How can a small helical protein grip a surface crowded with positive charge? This site on an antibiotic biosynthesis monooxygenase from the Bacteroidota/Chlorobiota group mixes flexible arginines and lysines with aromatic rings and exposed backbone. A binder must cover the nonpolar parts while finding partners for the polar groups it takes out of water.

Target sequence: MLIRIVRLTLDPAHGDAFYDHFESVAPRIRQFDGCEHLELWTDAAYPNVVITHSHWADDDALQAYRKSELFRSAWATVKPLFAARPQAFSANVAHPASDIEAALPNT

Starting minibinder, 67 residues: QSLRELMKEIMEKNRDAFESLVPGISEEEALEIIERYEDLVRAGYEKYKNSEDAFVEWLADFLWKKQ

Computed backbone of the complex, before any changes:
């Protein structure tokens, strides 16, 4: 599983347009082959900063999405809403934390 | 080696950087832009030939501006 994080800085005048677009396109992205999770975060301090958080089965799944017309058209629609160049990264889980069963007693 | 093939090789070698710096641009779209602005991209490549990292940053910004 590959984690994909994209941080977007929106023009403050265009925030509602971005949310409307995300609501319309997100179901299609979520159903894309190999997409395992998709959600939108808002920055805790800056309401014009949003973060897309997605999970992909592997890098090949993400690359197939990135080559798709769905990807190209979705990005073409939202690019005019940005105030700065986007930032992104991909990550793997290195060390998942265990639930309480793995925790040692404090005493 | 054509400009297209050279740029494809550089972008594939530096794929993580391009996916981080210009996450909204696919390799295919990037190559379309590069071919459209071939002379400008050749000039940028020559200017930054001593640092592939500097060229990658320049090309990412160029692609963002031309998209």
């Amino acid at each position: 599983m590959l984690i994909r994080i994209v941080r977007l800085t929106l023009d403050p005048a265009h925030g509602d347009a971005f949310y409307d677009h995300f609501e319309s396109v997100a179901p299609r992205i979520r159903q894309f082959d190999g997409c395992e999770h998709l959600e939108l975060w808002t920055d805790a301090a800056y309401p014009n900063v949003v973060i897309t958080h997605s999970h992909w089965a592997d890098d090949d799944a993400l690359q197939a999405y990135r080559k798709s017309e769905l990807f190209r058209s979705a990005w073409a629609t939202v690019k005019p809403l940005f105030a700065a160049r986007p930032q992104a990264f991909s990550a793997n889980v290195a060390h998942p934390a265990s639930d309480i069963e793995a925790a040692l007693p404090n005493t | 080696q054509s400009l297209r093939e050279l740029m494809k090789e550089i972008m594939e070698k530096n794929r993580d950087a391009f996916e981080s710096l210009v996450p909204g641009i696919s390799e295919e779209e990037a190559l379309e832009i590069i071919e459209r602005y071939e002379d400008l991209v050749r000039a940028g490549y020559e200017k930054y030939k001593n640092s592939e990292d500097a060229f990658v940053e320049w090309l990412a910004d160029f692609l963002w501006k031309k998209q």

All structures and outcomes here are computed rather than measured, with each effect judged at a predicted interface. Each round makes one or two replacements in the incumbent, the best binder so far.

## Round 1: positions 25 and 32

What happens when I25→L and E32→K are made together?

Prediction: The pair is predicted to destabilize the complex greatly. In the incumbent, the backbone of loop residue I25 hydrogen-bonds to target R66, and E32 in helix 2 forms a salt bridge with target R72. The variant cannot be placed reliably. Lysine may repel the arginine, but this round cannot separate the two replacements.

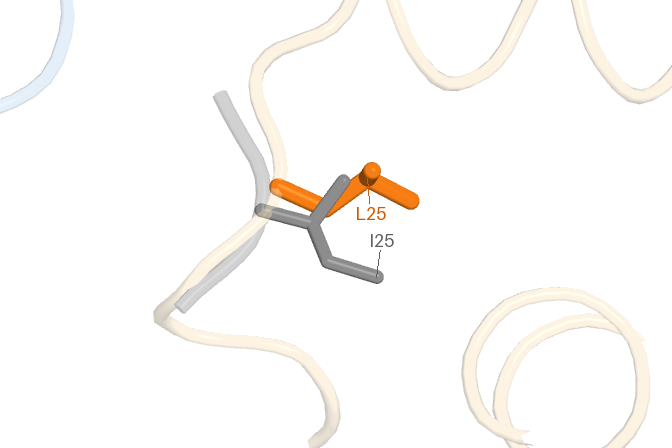
I25→L, with the old side chain gray and the new one orange; target residues, blue in other close-ups, are too distant to be drawn. Here and below, any dashes link polar atoms that lie close in one sampled model; the text counts only contacts that most of the models share.

## Round 2: position 15

Can lysine stand in for arginine in helix 1, as R15→K?

Prediction: The swap is predicted to impair binding. Binder R15 forms a salt bridge with target D59 and rests against target Q63. Lysine keeps only the bridge, which suggests that arginine offers something beyond its charge.

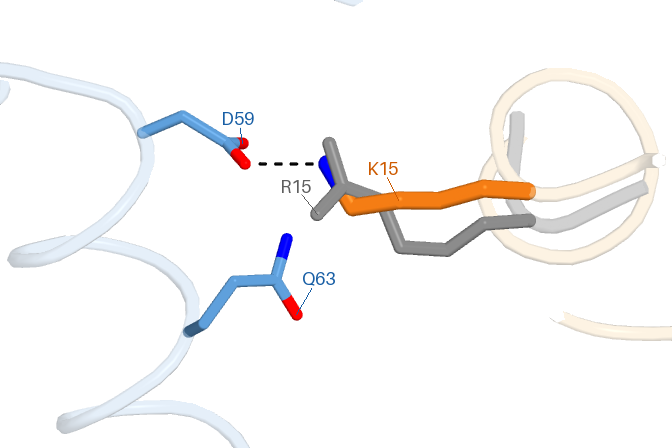
R15→K beside target D59 and Q63.

## Round 3: position 25

What does shortening a loop side chain with I25→A do?

Prediction: It is predicted to impair binding severely. Binder I25 bonds to target R66 through its backbone, which alanine also has, yet no dependable binding arrangement emerges. The larger side chain may help hold the loop in shape.

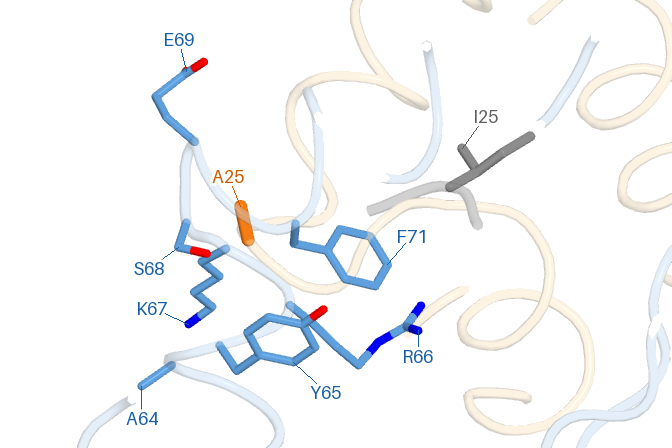
I25→A laid onto the incumbent's pose, near target residues including R66, K67 and F71.

## Round 4: position 67

How does the binder's C-terminus respond to Q67→T?

Prediction: Threonine is predicted to destabilize the complex greatly. Binder Q67 lies against target K79, while the variant's position is uncertain. A short, branched side chain may lack the reach to cover that lysine.

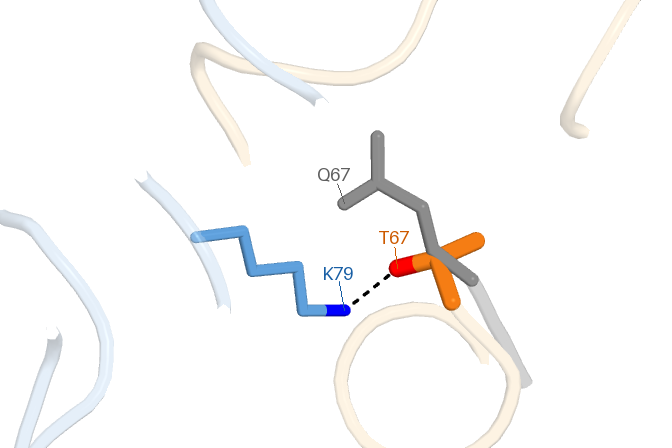
Q67→T beside target K79.

## Round 5: position 32

What follows when E32→Q removes a charge from helix 2?

Prediction: Binding is predicted to be impaired. Glutamine resembles glutamate in shape but cannot reproduce its salt bridge with target R72. That loss is a possible cause, though the variant has no trustworthy placement in which to check it.

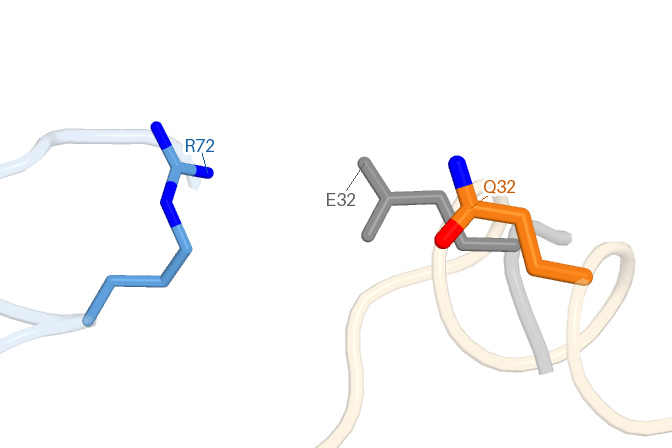
E32→Q beside target R72.

## Round 6: position 29

How does an aromatic ring fare in helix 2, with E29→Y?

Prediction: The ring is predicted to destabilize the complex. Tyrosine leans on target R72 as glutamate does, but the backbone of binder W64 loses its hydrogen bond to target K79. The extra bulk may shift how the binder sits.

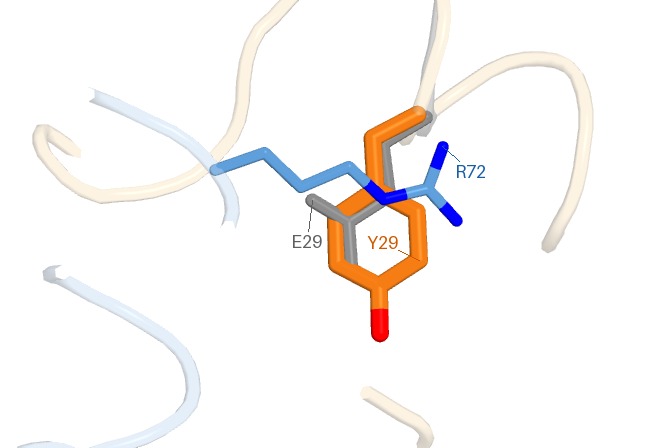
E29→Y beside target R72.

## Round 7: positions 15 and 29

What comes of combining R15→D with E29→P?

Prediction: Together they are predicted to impair binding. Neither new residue keeps a lasting contact with the target. Binder E19 also stops packing against target R66, and binder E32 loses its bridge to target R72. Aspartate could repel target D59, and proline could distort helix 2, but their separate effects are unknown.

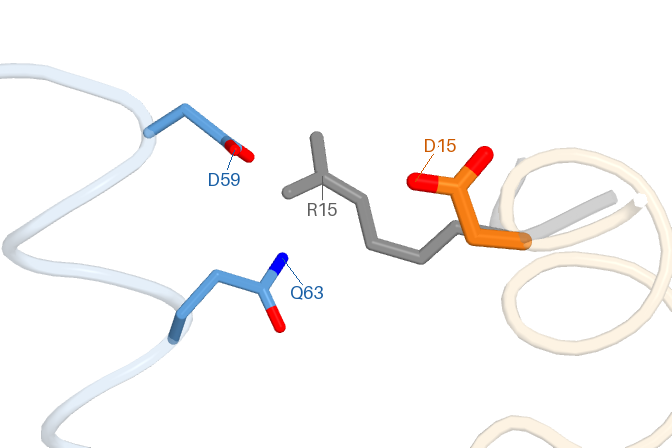
R15→D beside target D59 and Q63.

## Round 8: position 22

What if V22→E puts an acid in the loop, near the target's arginines?

Prediction: The complex is predicted to be strongly destabilized. Binder V22 only grazes target R66 and R85, and the variant finds no convincing fit, so direct contacts explain little. Valine may support the loop from a nonpolar setting where a charge is costly to bury.

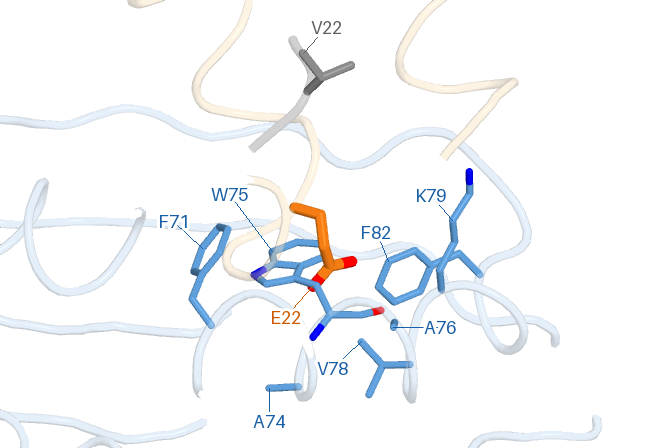
V22→E laid onto the incumbent's pose, near target residues including F71, W75, K79 and F82.

## Round 9: position 25

What does I25→L do on its own?

Prediction: Leucine is predicted to impair binding severely. The variant cannot be docked with confidence, leaving the backbone bond to target R66 in doubt. This replacement alone could therefore account for round 1. Since alanine also fares badly, the loop probably depends on isoleucine's particular size and branching.

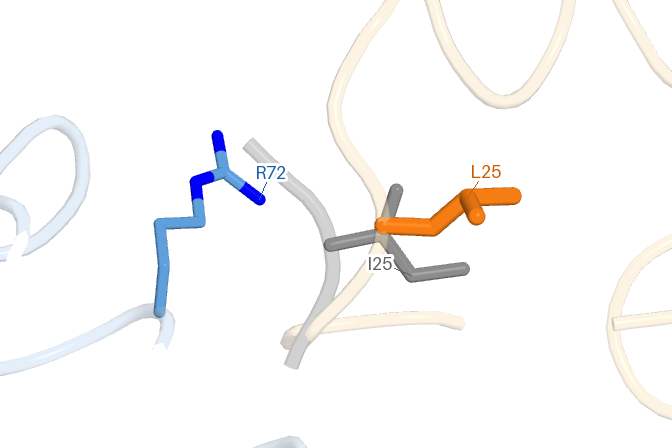
I25→L with target R72.

## Round 10: position 23

Does it matter if P23→K trades a rigid loop residue for a flexible one?

Prediction: The trade is predicted to destabilize the complex greatly. Binder P23 nestles against target W75, P86 and A88, and its backbone hydrogen-bonds to target R66. With lysine, no reliable complex emerges. The likely costs are a looser loop, lost nonpolar packing and a positive charge among arginines.

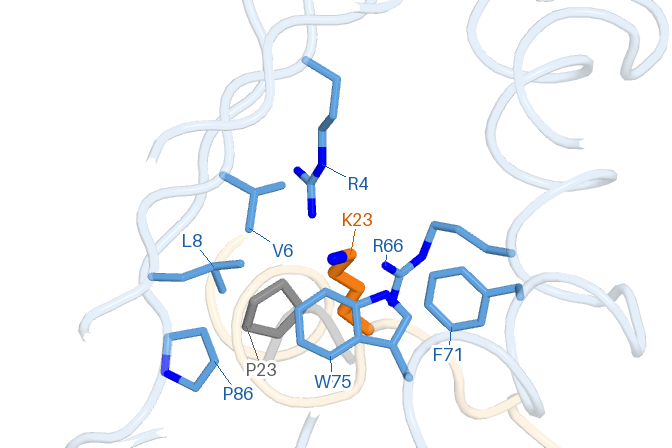
P23→K laid onto the incumbent's pose, near target residues including R4, R66, W75 and P86.

## Round 11: position 29

How does a shorter acid compare, with E29→D?

Prediction: Aspartate is predicted to impair binding. It stays against target R72 and gains a salt bridge there, but binder E32 loses its own bridge to that arginine. The two acids may compete in this geometry, so a new contact need not be a net gain.

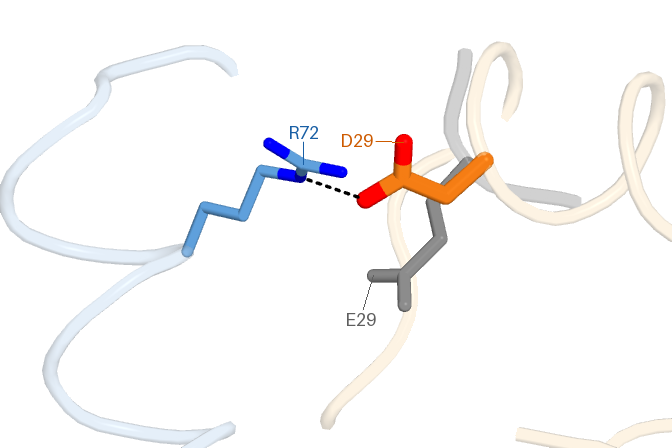
E29→D beside target R72.

## Round 12: position 19

What follows when E19→Q removes a charge from helix 1?

Prediction: Glutamine is predicted to improve binding, and this variant replaces the starting design as the incumbent. The salt bridge with target R66 disappears, while packing against R66, a hydrogen bond to target Q63 and a bond from the binder's backbone to target R4 all persist. Those contacts do not explain the gain. Perhaps a neutral amide is cheaper to withdraw from water here.

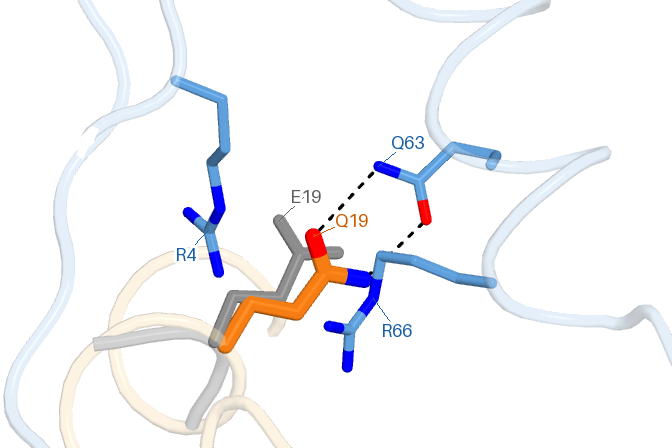
E19→Q among target R4, Q63 and R66.

## Round 13: positions 29 and 57

What happens when E29→Q and E57→G remove two more acids?

Prediction: The pair is predicted to impair binding severely. In the current incumbent, E29 both touches target R72 and forms a salt bridge with it, while E57 in helix 4 merely brushes target R85. The variant's placement is unresolved. Lost charge attraction or a helix loosened by glycine could each contribute.

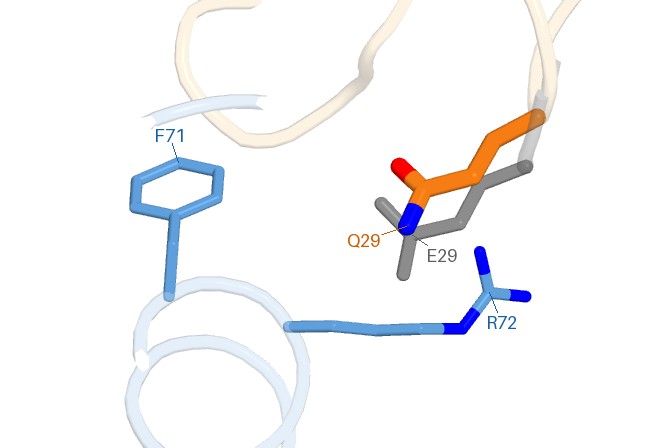
E29→Q beside target F71 and R72.

## Round 14: position 26

How does the loop respond to S26→N?

Prediction: Asparagine is predicted to stabilize the complex and is carried forward. Serine makes only glancing contact with target R66 and F71. Asparagine hydrogen-bonds to the backbone of R66 and settles against F71, so its longer polar side chain seems to span a gap that serine leaves open.

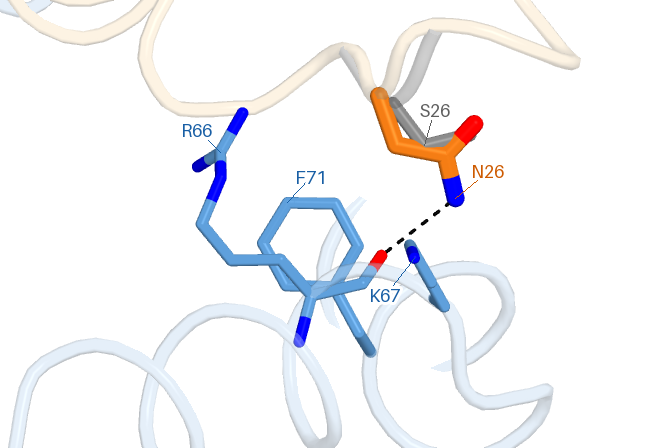
S26→N among target R66, K67 and F71.

## Round 15: position 21

What does a positive charge in helix 1 do, with L21→R?

Prediction: Binding is predicted to stay about the same, and the incumbent keeps leucine. Both residues hydrogen-bond to target R85 through their backbone, which suggests that this side chain matters little to the interface.

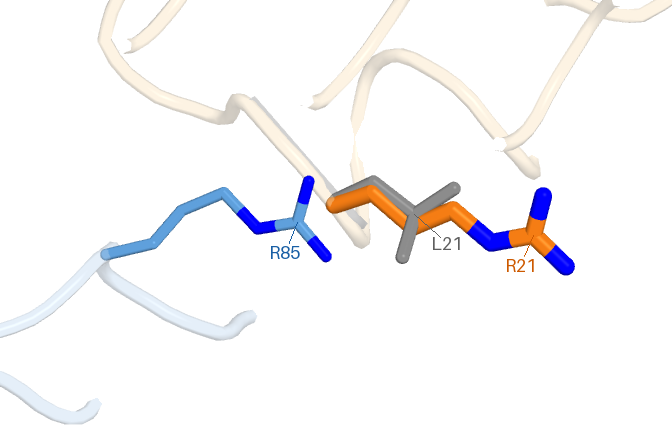
L21→R beside target R85.

## Round 16: positions 15 and 33

How does R15→K fare alongside I33→V in helix 2?

Prediction: The combination is predicted to destabilize the complex. Lysine keeps the bridge to target D59 and adds packing against target Q63, which arginine lacks in this incumbent. Binder position 33 makes no consistent target contact either way. The contacts leave the loss unexplained, although round 2 makes lysine a plausible contributor.

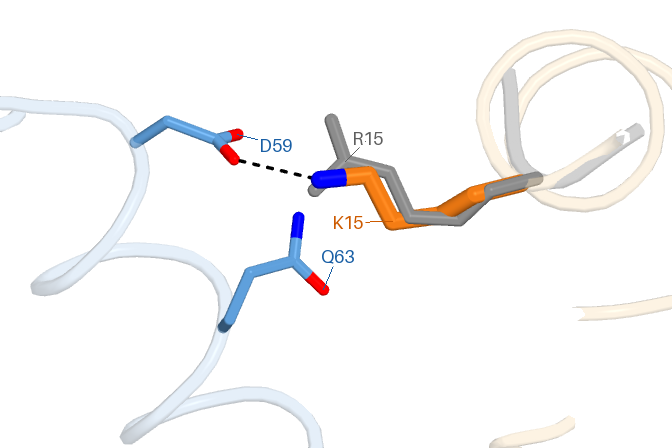
R15→K with target D59 and Q63.

## Round 17: position 32

What if E32→M puts a nonpolar side chain in helix 2?

Prediction: The complex is predicted to be about as stable as before, and the incumbent keeps glutamate. Methionine does not engage the target, and the bridges from binder positions 29 and 32 to target R72 both vanish. The contacts do not show what compensates. Those bridges appear dispensable here, so lost charge alone may not explain round 5.

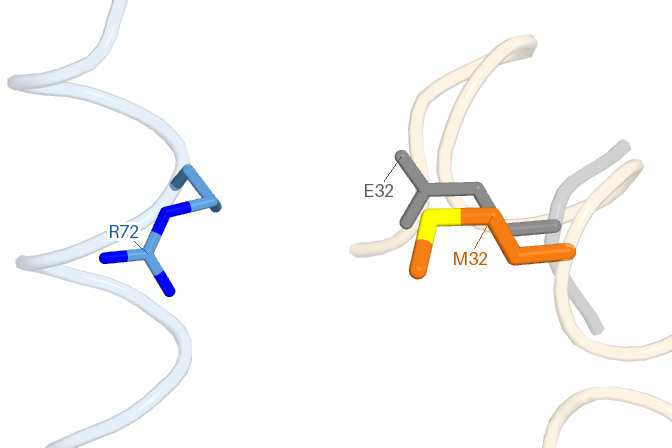
E32→M beside target R72.

## Round 18: positions 11 and 67

What comes of pairing M11→I in helix 1 with Q67→Y at the C-terminus?

Prediction: The pair is predicted to improve binding, and both replacements are kept. Binder position 11 has no persistent target contact before or after. Like the incumbent's glutamine, tyrosine lies against target K79 and bonds to it through its own backbone. It also packs against target W75 and hydrogen-bonds to the backbone of target A76. These additions offer a plausible explanation, but neither replacement is tested alone.

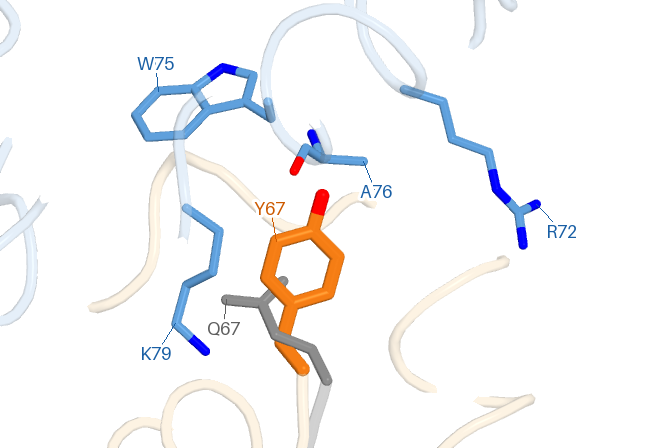
Q67→Y among target R72, W75, A76 and K79.

## What the target wants

The best design carries M11→I, E19→Q, S26→N and Q67→Y. It is predicted to bind far better than the starting design, and its interface is modelled with confidence.

Final sequence: QSLRELMKEIIEKNRDAFQSLVPGINEEEALEIIERYEDLVRAGYEKYKNSEDAFVEWLADFLWKKY

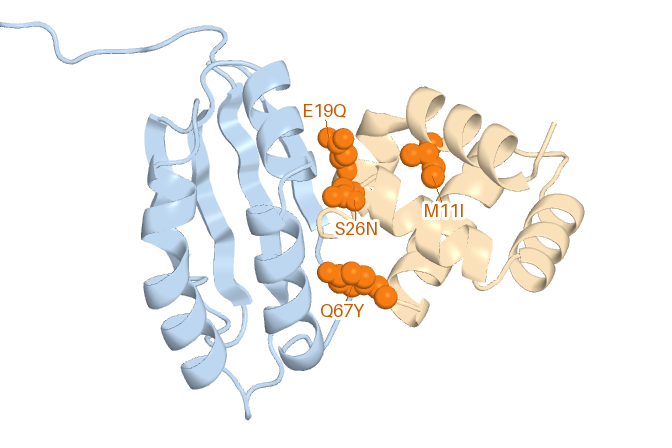
The whole final complex, with the target pale blue, the binder pale orange and the side chains that differ from the start as orange spheres.

The predictions favor a binder that meets this charged site with a precisely shaped loop. Binder P23 covers target P86, Q87 and A88, the backbones of binder P23 and I25 engage target R66, and binder N26 reaches that arginine's backbone and target F71. Valine at binder position 22 and isoleucine at 25 are preferred, probably because they support this shape.

In helix 1, the predictions favor arginine at 15, facing target D59, and a neutral amide at 19. Binder S20 hydrogen-bonds to the backbone of target A88, while position 21 works through its own backbone and accepts leucine or arginine. In helix 2, glutamate is preferred at 29, opposite target R72, whereas 32 tolerates methionine.

Toward the C-terminus, binder D61 pairs with target R85, and binder W64 packs against target K79, F82, R85 and P86, though neither position is varied. Tyrosine at binder position 67, favored together with isoleucine at 11, extends the interface to target W75 and A76.

The predictions argue against putting glutamate or lysine into the loop's nonpolar positions 22 and 23, respectively, reshaping binder I25, shortening residue 67 to threonine, or assuming that similar residues are interchangeable at 15 and 29. They also give no reason simply to maximize salt bridges: shape and well-placed hydrogen bonds appear to matter at least as much as opposite charge.